# Tuning an antibody Fv against an Azospirillum cupredoxin-like protein

The target is an EfeO-type cupredoxin-like domain-containing protein from Azospirillum: MMSERGFAVGAAVLALWVGTAWAAEVVVEQQNKAFTPPSVTAQVGDTLTFTNGDLYTHNMFSGTLGHEFNLGGQNPGEKKSIRLTKAGTFEVECQIHPRMHLTVTVK

The starting antibody Fv: VH: EVQLVQSGAEVKKPGESLKISCRGSGYSFTKYFVGWVRQMPGKGLEWMGIIYPAYSEARYSPSFQGQVTISADKSINTAYLQWSSLKASDTAMYYCARVDIDYDNFYLYSDYWGQGTLVTVSS VL: DIQMTQSPSSLSASVGDRVTITCRASQSIKSYLNWYQQKPGKTPKLLIYAASKLQSGVPSRFSGSGSGTDFTLTISSLQPEDFATYYCQQDFIPTKYSFGQGTKVEIK

A model of the two together, with the target as the first chain:
Amino acid sequence: MMSERGFAVGAAVLALWVGTAWAAEVVVEQQNKAFTPPSVTAQVGDTLTFTNGDLYTHNMFSGTLGHEFNLGGQNPGEKKSIRLTKAGTFEVECQIHPRMHLTVTVK
Amino acid sequence: EVQLVQSGAEVKKPGESLKISCRGSGYSFTKYFVGWVRQMPGKGLEWMGIIYPAYSEARYSPSFQGQVTISADKSINTAYLQWSSLKASDTAMYYCARVDIDYDNFYLYSDYWGQGTLVTVSS
Amino acid sequence: DIQMTQSPSSLSASVGDRVTITCRASQSIKSYLNWYQQKPGKTPKLLIYAASKLQSGVPSRFSGSGSGTDFTLTISSLQPEDFATYYCQQDFIPTKYSFGQGTKVEIK
């Protein structure tokens, strides 16, 4: 008869894991030179993930003060992510397509 | 031979409108972007904006948004920079440049430049 | 905003000297850094793109290095035609201030 009492040791290890369970992933798709959805709300600690549903490479950057980044090129079907570490509202844009515009609100 | 040829020097008064041109030749005009750069007398280079002529879509440096209009006519391989009402502070050399893109990384670099158009705005 | 600071603002050098010009970004721009040369009264010319890639037709005495915040343009043996103003330019985020203020290289 296999003892079920070995599980008590595993329970103590699981308590150390609790801090990582609350990060969410917010997904934004790029299609037809547009972000879908065009705005999102997230929490500090969440991951913002971009997917590329077009047949060409996209670029994502933010020039918003305090929230500056550039993710370079994103090939068709590729995922790129950033960790949201600072509360506030920022804009994500393409360096060359002015109508590609996403508003991100981090609480 | 890749060339960008700009329209000639302009002397204008404050309040006048102006449209200067940049004609590309020796390459596929709609496969590249055109950037505009200002250089005020005795000063450095300032990025103004970029246009993709295939779609006639311009993106501006924030400081120049609403101050100028960047446009293109792909049927004649020409990009334009225009003001509706010039100010004395618009006195500068204006360069156009062909902007190439490494689409794998989105590196943007201005590999060929026009000769410049000197715009002088004085009363 | 990303600030680009070149150092020095000017320098005097002799033909044959090794010249080093630095460019610092106020935050990481990865390798999104270009170098241009502008001779007096002339149009700017691309030398280096993507921090270290030499543009076609540019002499091999020019080289670029760096990533993140600190970048260097090196002229291994200065020639008479190299007396010019040199500009770095970041292409990470498009702004009016994408260019450094310039470094003027003058004859000693």

The site is nearly all loop, apart from E93 on a strand. The heavy chain (HC) covers T57 to N59, G72, G73 and the stretch around Q95 and I96, while the light chain (LC) covers G63 and E68 to N70. Both touch F61.

Binder residues always carry HC or LC, bare residue numbers are the target's, and numbering runs sequentially along each chain. All structures and outcomes here come from computation, with nothing measured by experiment. Each candidate is built on and compared with the baseline, the best design so far.

## Candidate 1

HC R59->I replaces an arginine that salt-bridges E93 and lies against F61 and Q95. LC I93->M alters a contact with F61, G63 and E68.

Predicted binding with this pair worsens. The pose shifts, leaving HC I59 on P98 and LC M93 on G63 alone. Losing the charge pair and the packing around F61 probably contributes.

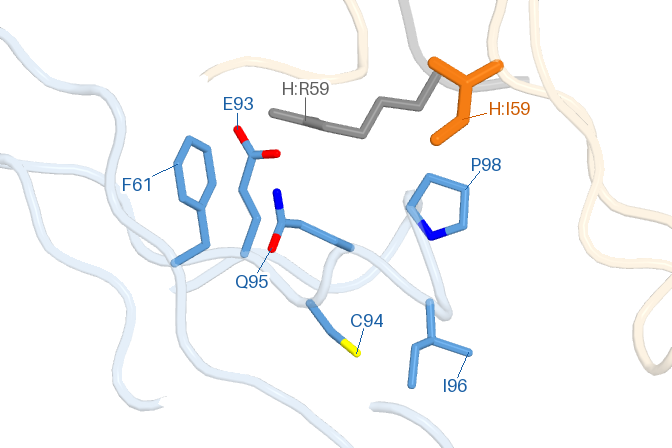
HC R59->I near E93, F61 and P98, with the old side chain gray, the new one orange and target residues blue. Throughout, dashed lines are the polar contacts of just the one model drawn; a bond that most other predictions lack is treated as absent in the text.

## Candidate 2

LC F92->K and LC I93->R put positive charges into CDR-L3. The phenylalanine rests on F69 and N70 and hydrogen-bonds to N70 through its backbone; the isoleucine meets F61, G63 and E68.

I'd call this a heavy loser for predicted binding. No reliable pose emerges. Despite nearby E68, this patch may need nonpolar packing more than charge.

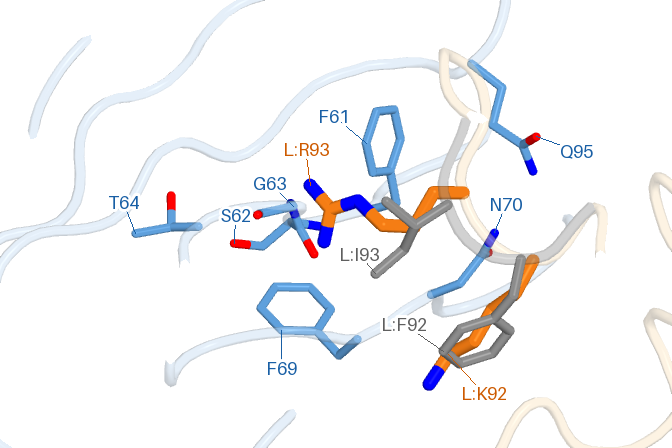
LC F92->K and LC I93->R beside F61, F69 and N70.

## Candidate 3

HC Y103->I changes a residue that only grazes T57 and G73, and LC F92->W enlarges the ring on F69 and N70.

The model suggests affinity ends up far lower, with no settled placement on the target. The indole may be too bulky, or the tyrosine may support CDR-H3.

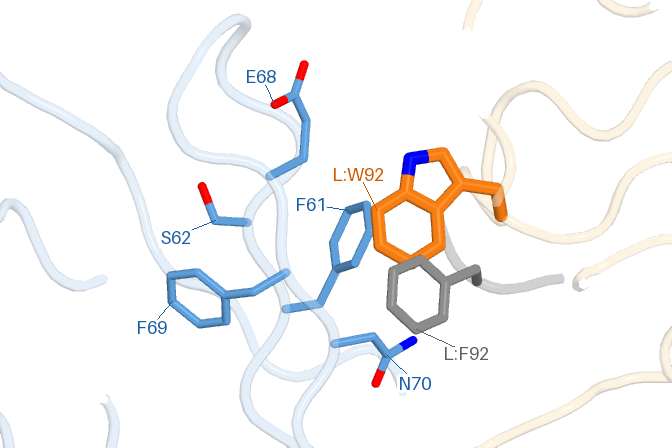
LC F92->W beside F69 and N70.

## Candidate 4

HC L108->D alters a contact with Q95, LC Y32->F a faint one with N70 and G72, and LC P94->R one with F61.

The predicted effect on target engagement is a steep drop, and the pose is uncertain. Burying new charges could be costly, as could losing the proline's hold on loop shape.

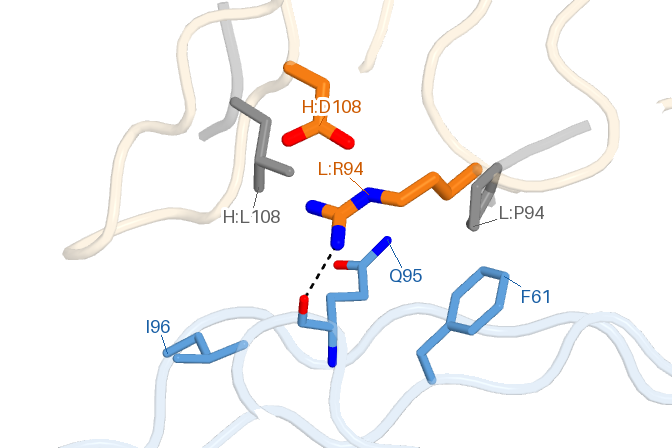
LC P94->R and HC L108->D near F61, Q95 and I96.

## Candidate 5

HC I50->F, HC Y52->D and HC R59->W rework CDR-H2. The isoleucine brushes Q95, the tyrosine has no stable contact, and the arginine meets F61, E93 and Q95.

In the model, the trio appears to impair binding severely, and no dependable complex forms. The larger rings may crowd the interface, while the aspartate adds negative charge just as E93 loses its partner.

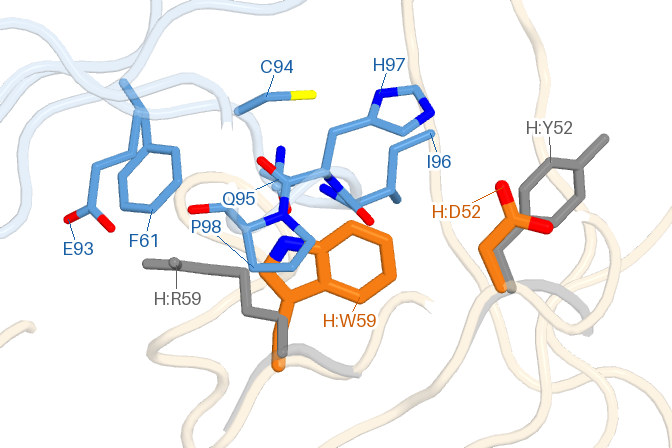
HC R59->W and HC Y52->D facing F61, E93 and Q95.

## Candidate 6

HC Y55->F removes a hydroxyl from a residue just reaching K33, and HC I101->V shortens a side chain resting on I96.

Given these mutations, the binder is predicted to bind worse. HC F55 finds H97, but HC V101 has no lasting contact. Valine may simply be too short to reach I96.

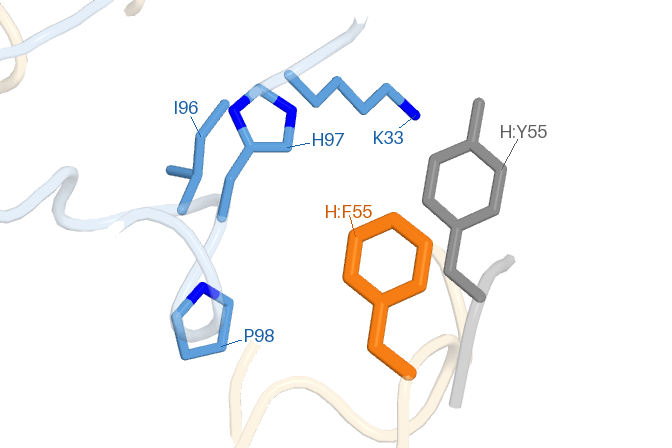
HC Y55->F near K33 and H97.

## Candidate 7

HC F33->Y changes a ring on I96, HC E57->K reverses a charge beside P98, and LC I93->L reshapes the contact with F61, G63 and E68.

Computed binding with this set worsens. HC Y33 trades I96 for a hydrogen bond to the Q95 backbone, HC K57 stays on P98, and LC L93 keeps only E68. I suspect the lost packing matters, and lysine may sit poorly near R99.

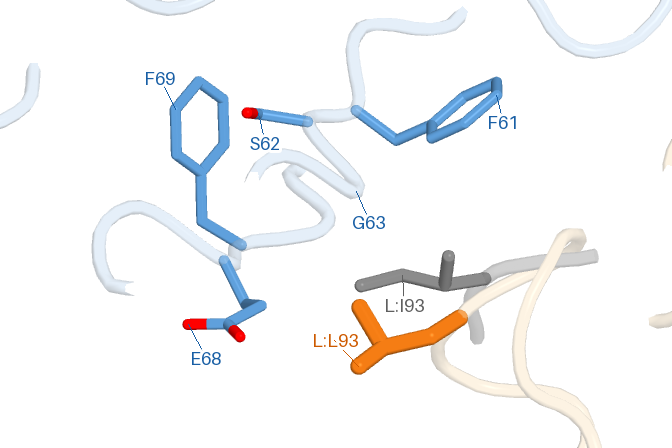
LC I93->L beside F61, G63 and E68.

## Candidate 8

HC F33->L and LC F92->N remove the rings that lie on I96 and on F69 and N70, respectively.

I'd call the pair a major loser for modelled binding, with no trustworthy pose. A small polar amide is probably a poor substitute against F69, though the leucine may share the blame.

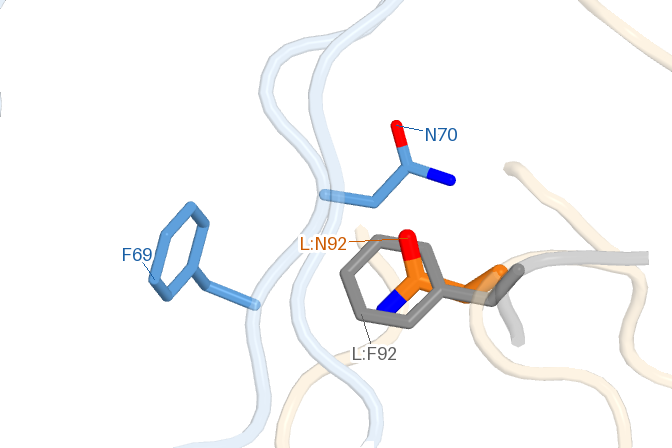
LC F92->N beside F69 and N70.

## Candidate 9

HC Y55->F alters the marginal K33 contact, and HC R59->Y replaces the arginine on F61, E93 and Q95.

The model leaves affinity much lower than before and cannot place the Fv convincingly. Candidate 6 keeps a pose with HC F55, which points toward HC Y59. Tyrosine cannot form the salt bridge and may fit badly.

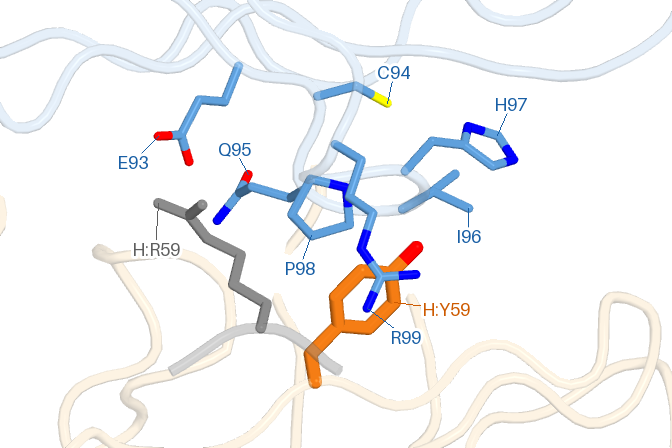
HC R59->Y near E93, Q95 and P98.

## Candidate 10

HC Y107->N changes a residue with no regular target contact, and LC Y32->K replaces a ring that skims N70 and G72.

Predicted target engagement rises sharply, and this becomes the baseline. LC K32 packs against N70, while HC N107 still makes no steady contact. Elsewhere, HC Y55 hydrogen-bonds to K33, LC D91 hydrogen-bonds to Q95, and HC F106 gains Q95 while releasing H58. Shedding the bulky rings may let the loops seat better, but neither mutation can be credited alone.

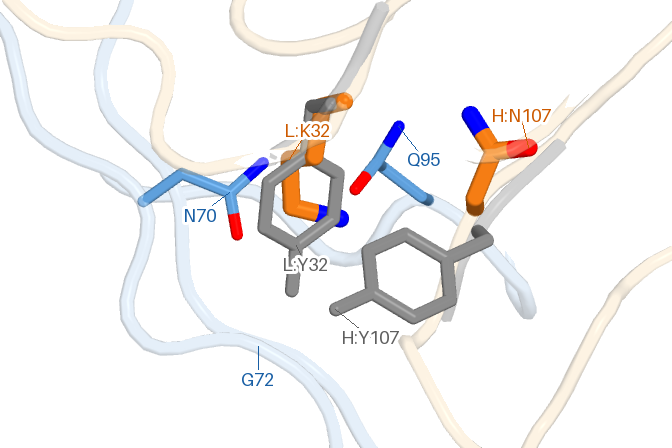
LC Y32->K and HC Y107->N near N70, G72 and Q95.

## Candidate 11

HC E57->W replaces a glutamate that now lies along P98 and R99, pairing with the arginine's charge and backbone. LC Q27->A trims a slight E68 contact, and LC F92->M removes the ring on F69 and N70.

These appear to impair modelled binding badly, leaving the pose unresolved. Losing the salt bridge or the flat aromatic face could each explain it.

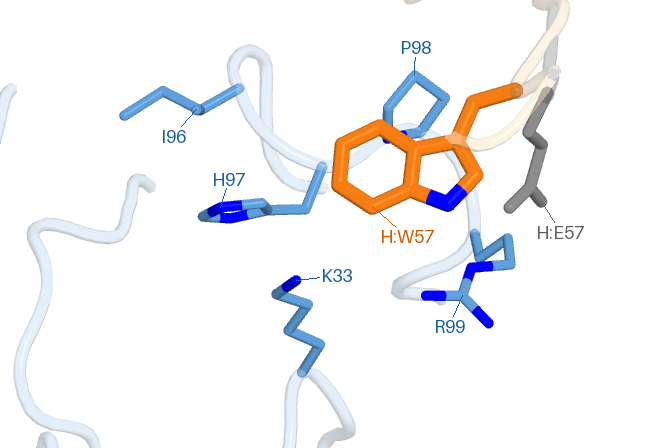
HC E57->W beside P98 and R99.

## Candidate 12

HC L108->H puts a polar ring at the Q95 contact, and LC F92->Y adds a hydroxyl to the ring on F69 and N70.

With both, the binder is expected to bind far worse, and no credible pose is found. Either added polar group might be buried without a partner.

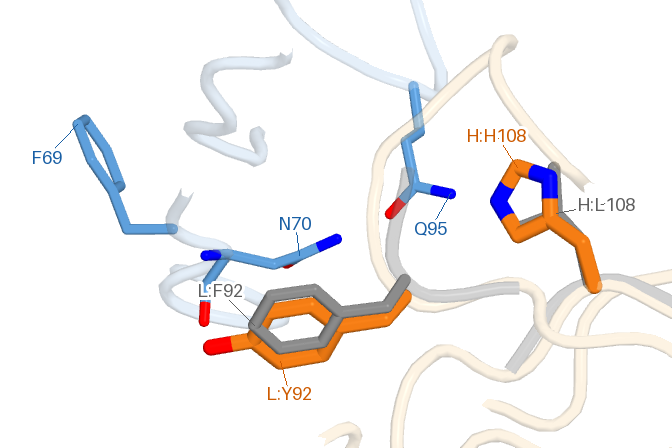
LC F92->Y and HC L108->H near F69, N70 and Q95.

## Candidate 13

HC F33->Y changes the I96 contact and HC L108->M the Q95 contact. HC F106->L shrinks the ring spanning N59, G72, G73, Q95 and I96.

Predicted binding worsens greatly. HC L106 loses G72 but gains a backbone hydrogen bond to Q95, HC M108 stays on Q95, and HC Y33 only grazes Q95 and P98. HC R59 lets go of F61 and C94. Looser packing is plausible, though the contacts hardly explain so large a drop.

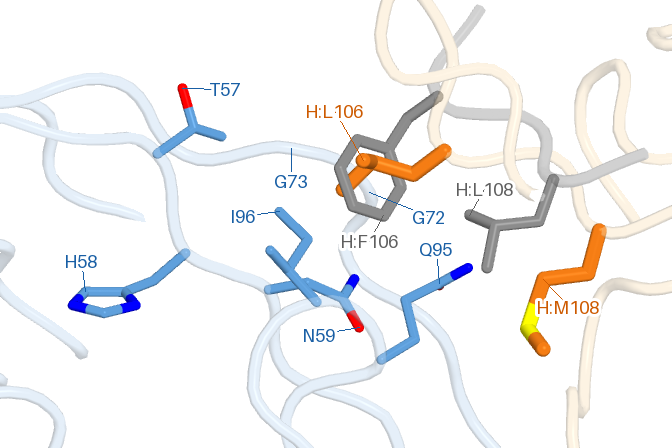
HC F106->L and HC L108->M near N59, G72, Q95 and I96.

## Candidate 14

HC R59->K alters a residue now touching F61 and the C94 backbone. HC F106->D replaces the ring between N59, the glycines, Q95 and I96, and LC D91->F replaces a hydrogen-bonding partner of Q95.

I'd call this a severe loser for computed binding, without a believable pose. A carboxylate against I96 looks costly, and phenylalanine cannot supply the aspartate's side-chain hydrogen bond.

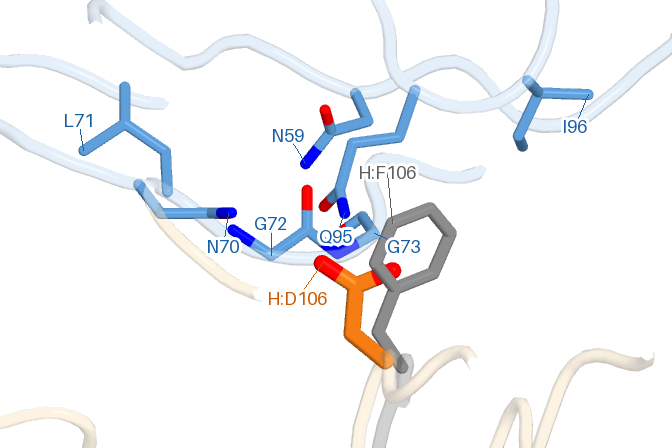
HC F106->D among N59, G72, G73 and I96.

## Candidate 15

HC F33->R replaces the ring on I96, HC A58->S alters a glancing P98 contact, and HC L108->F enlarges the residue on Q95.

The model suggests affinity is higher than before, and all three mutations enter the baseline. HC F108 stays on Q95, while HC R33 and HC S58 make no steady contact. HC Y52 now packs on Q95 and hydrogen-bonds to its backbone, HC Y55 moves from K33 to P98, and HC R59 leaves F61. Closer enclosure of Q95 may explain the gain, which belongs to the set.

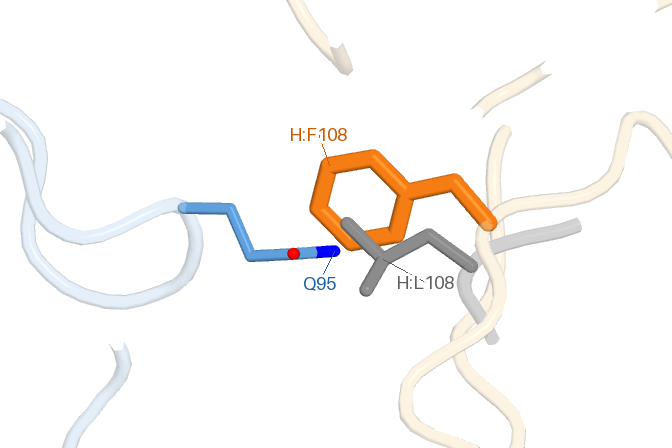
HC L108->F beside Q95.

## Candidate 16

HC Y52->I removes the ring that touches P98 and Q95 and hydrogen-bonds to the latter. HC I101->N changes a light contact with Q95 and I96, and HC F108->Q replaces the other ring on Q95.

Modelled target engagement is greatly reduced, with no well-defined pose. Stripping the aromatic surfaces from around Q95 is a likely cause.

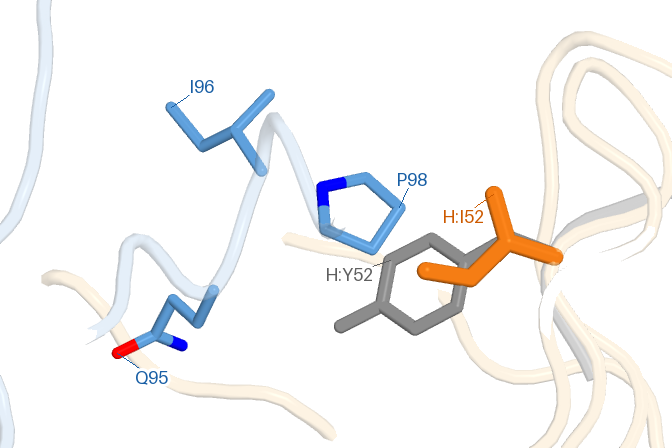
HC Y52->I near Q95, I96 and P98.

## Candidate 17

HC E57->D shortens the acid that lies on P98 and salt-bridges R99. LC K30->Q neutralizes a residue bonded to the N70 backbone.

The pair appears to impair predicted binding. LC Q30 keeps its hydrogen bond, but HC D57 touches only P98. HC Y52 also leaves Q95, which bonds to HC R33 and LC Y97 instead. Aspartate probably has the charge for R99 without the reach.

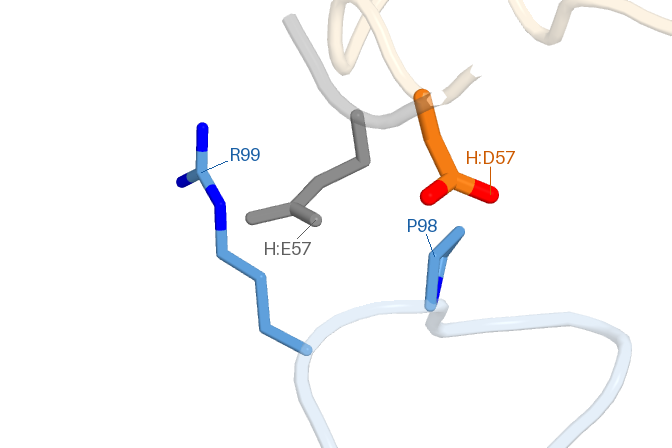
HC E57->D beside P98 and R99.

## Candidate 18

HC Y52->Q replaces the ring on Q95 and P98, and HC F106->V shrinks the one covering T57, N59, G72, G73, Q95 and I96.

So changed, the binder is predicted to bind much worse. HC Q52 makes no stable contact, HC V106 loses T57 and Q95, and HC E57 no longer packs on R99. The smaller side chains seem to leave Q95 poorly covered.

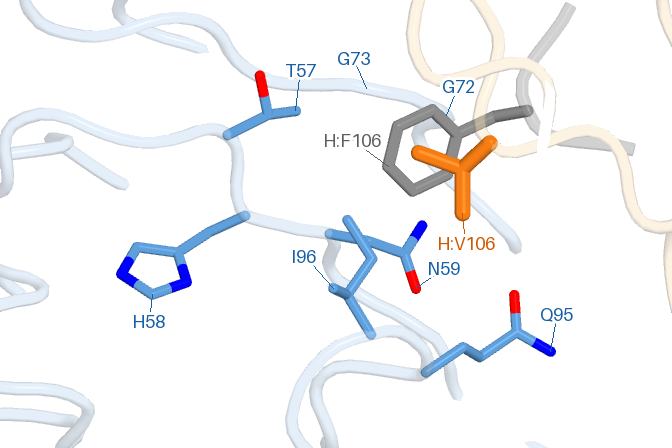
HC F106->V among T57, N59, Q95 and I96.

## The final design and what the target wants

Candidate 15 is the best overall: VH: EVQLVQSGAEVKKPGESLKISCRGSGYSFTKYRVGWVRQMPGKGLEWMGIIYPAYSESRYSPSFQGQVTISADKSINTAYLQWSSLKASDTAMYYCARVDIDYDNFNFYSDYWGQGTLVTVSS VL: DIQMTQSPSSLSASVGDRVTITCRASQSIKSKLNWYQQKPGKTPKLLIYAASKLQSGVPSRFSGSGSGTDFTLTISSLQPEDFATYYCQQDFIPTKYSFGQGTKVEIK

It carries HC F33->R, HC A58->S, HC Y107->N, HC L108->F and LC Y32->K. Its modelled interface is confident, and its predicted binding is far better than the starting design's.

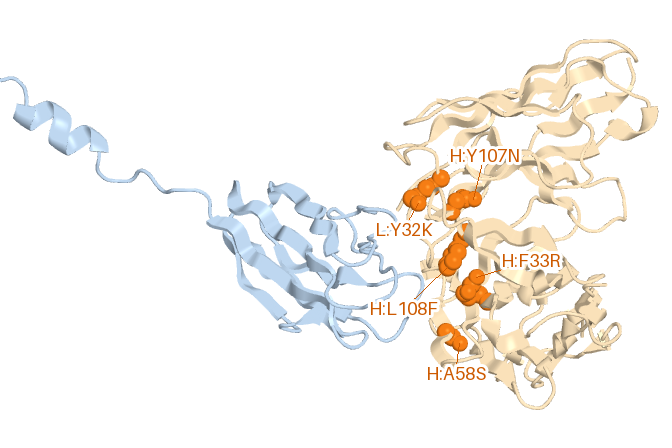
The final complex, with the target pale blue, the binder pale orange and side chains that differ from the start as orange spheres.

Every candidate combines mutations, so preferences at single positions are inferences. The predictions favor aromatics around Q95: HC F106 reaching across N59, G72, G73 and I96, HC F108 alongside, and HC Y52 bonding to the Q95 backbone. At the edge, they favor HC Y55 on P98 and R99, and long charged side chains, with HC E57 pairing with R99 and HC R59 with E93.

On the light chain, they favor LC F92 on F69 and N70, LC I93 on G63 and E68, and LC P94 on F61 and Q95, with LC K30 and LC K32 engaging N70.

They argue against shrinking HC F106, shortening HC E57, making HC position 108 polar, or replacing HC R59 or LC F92, even conservatively. The predicted gains come from sets that change peripheral residues while keeping those anchors in place.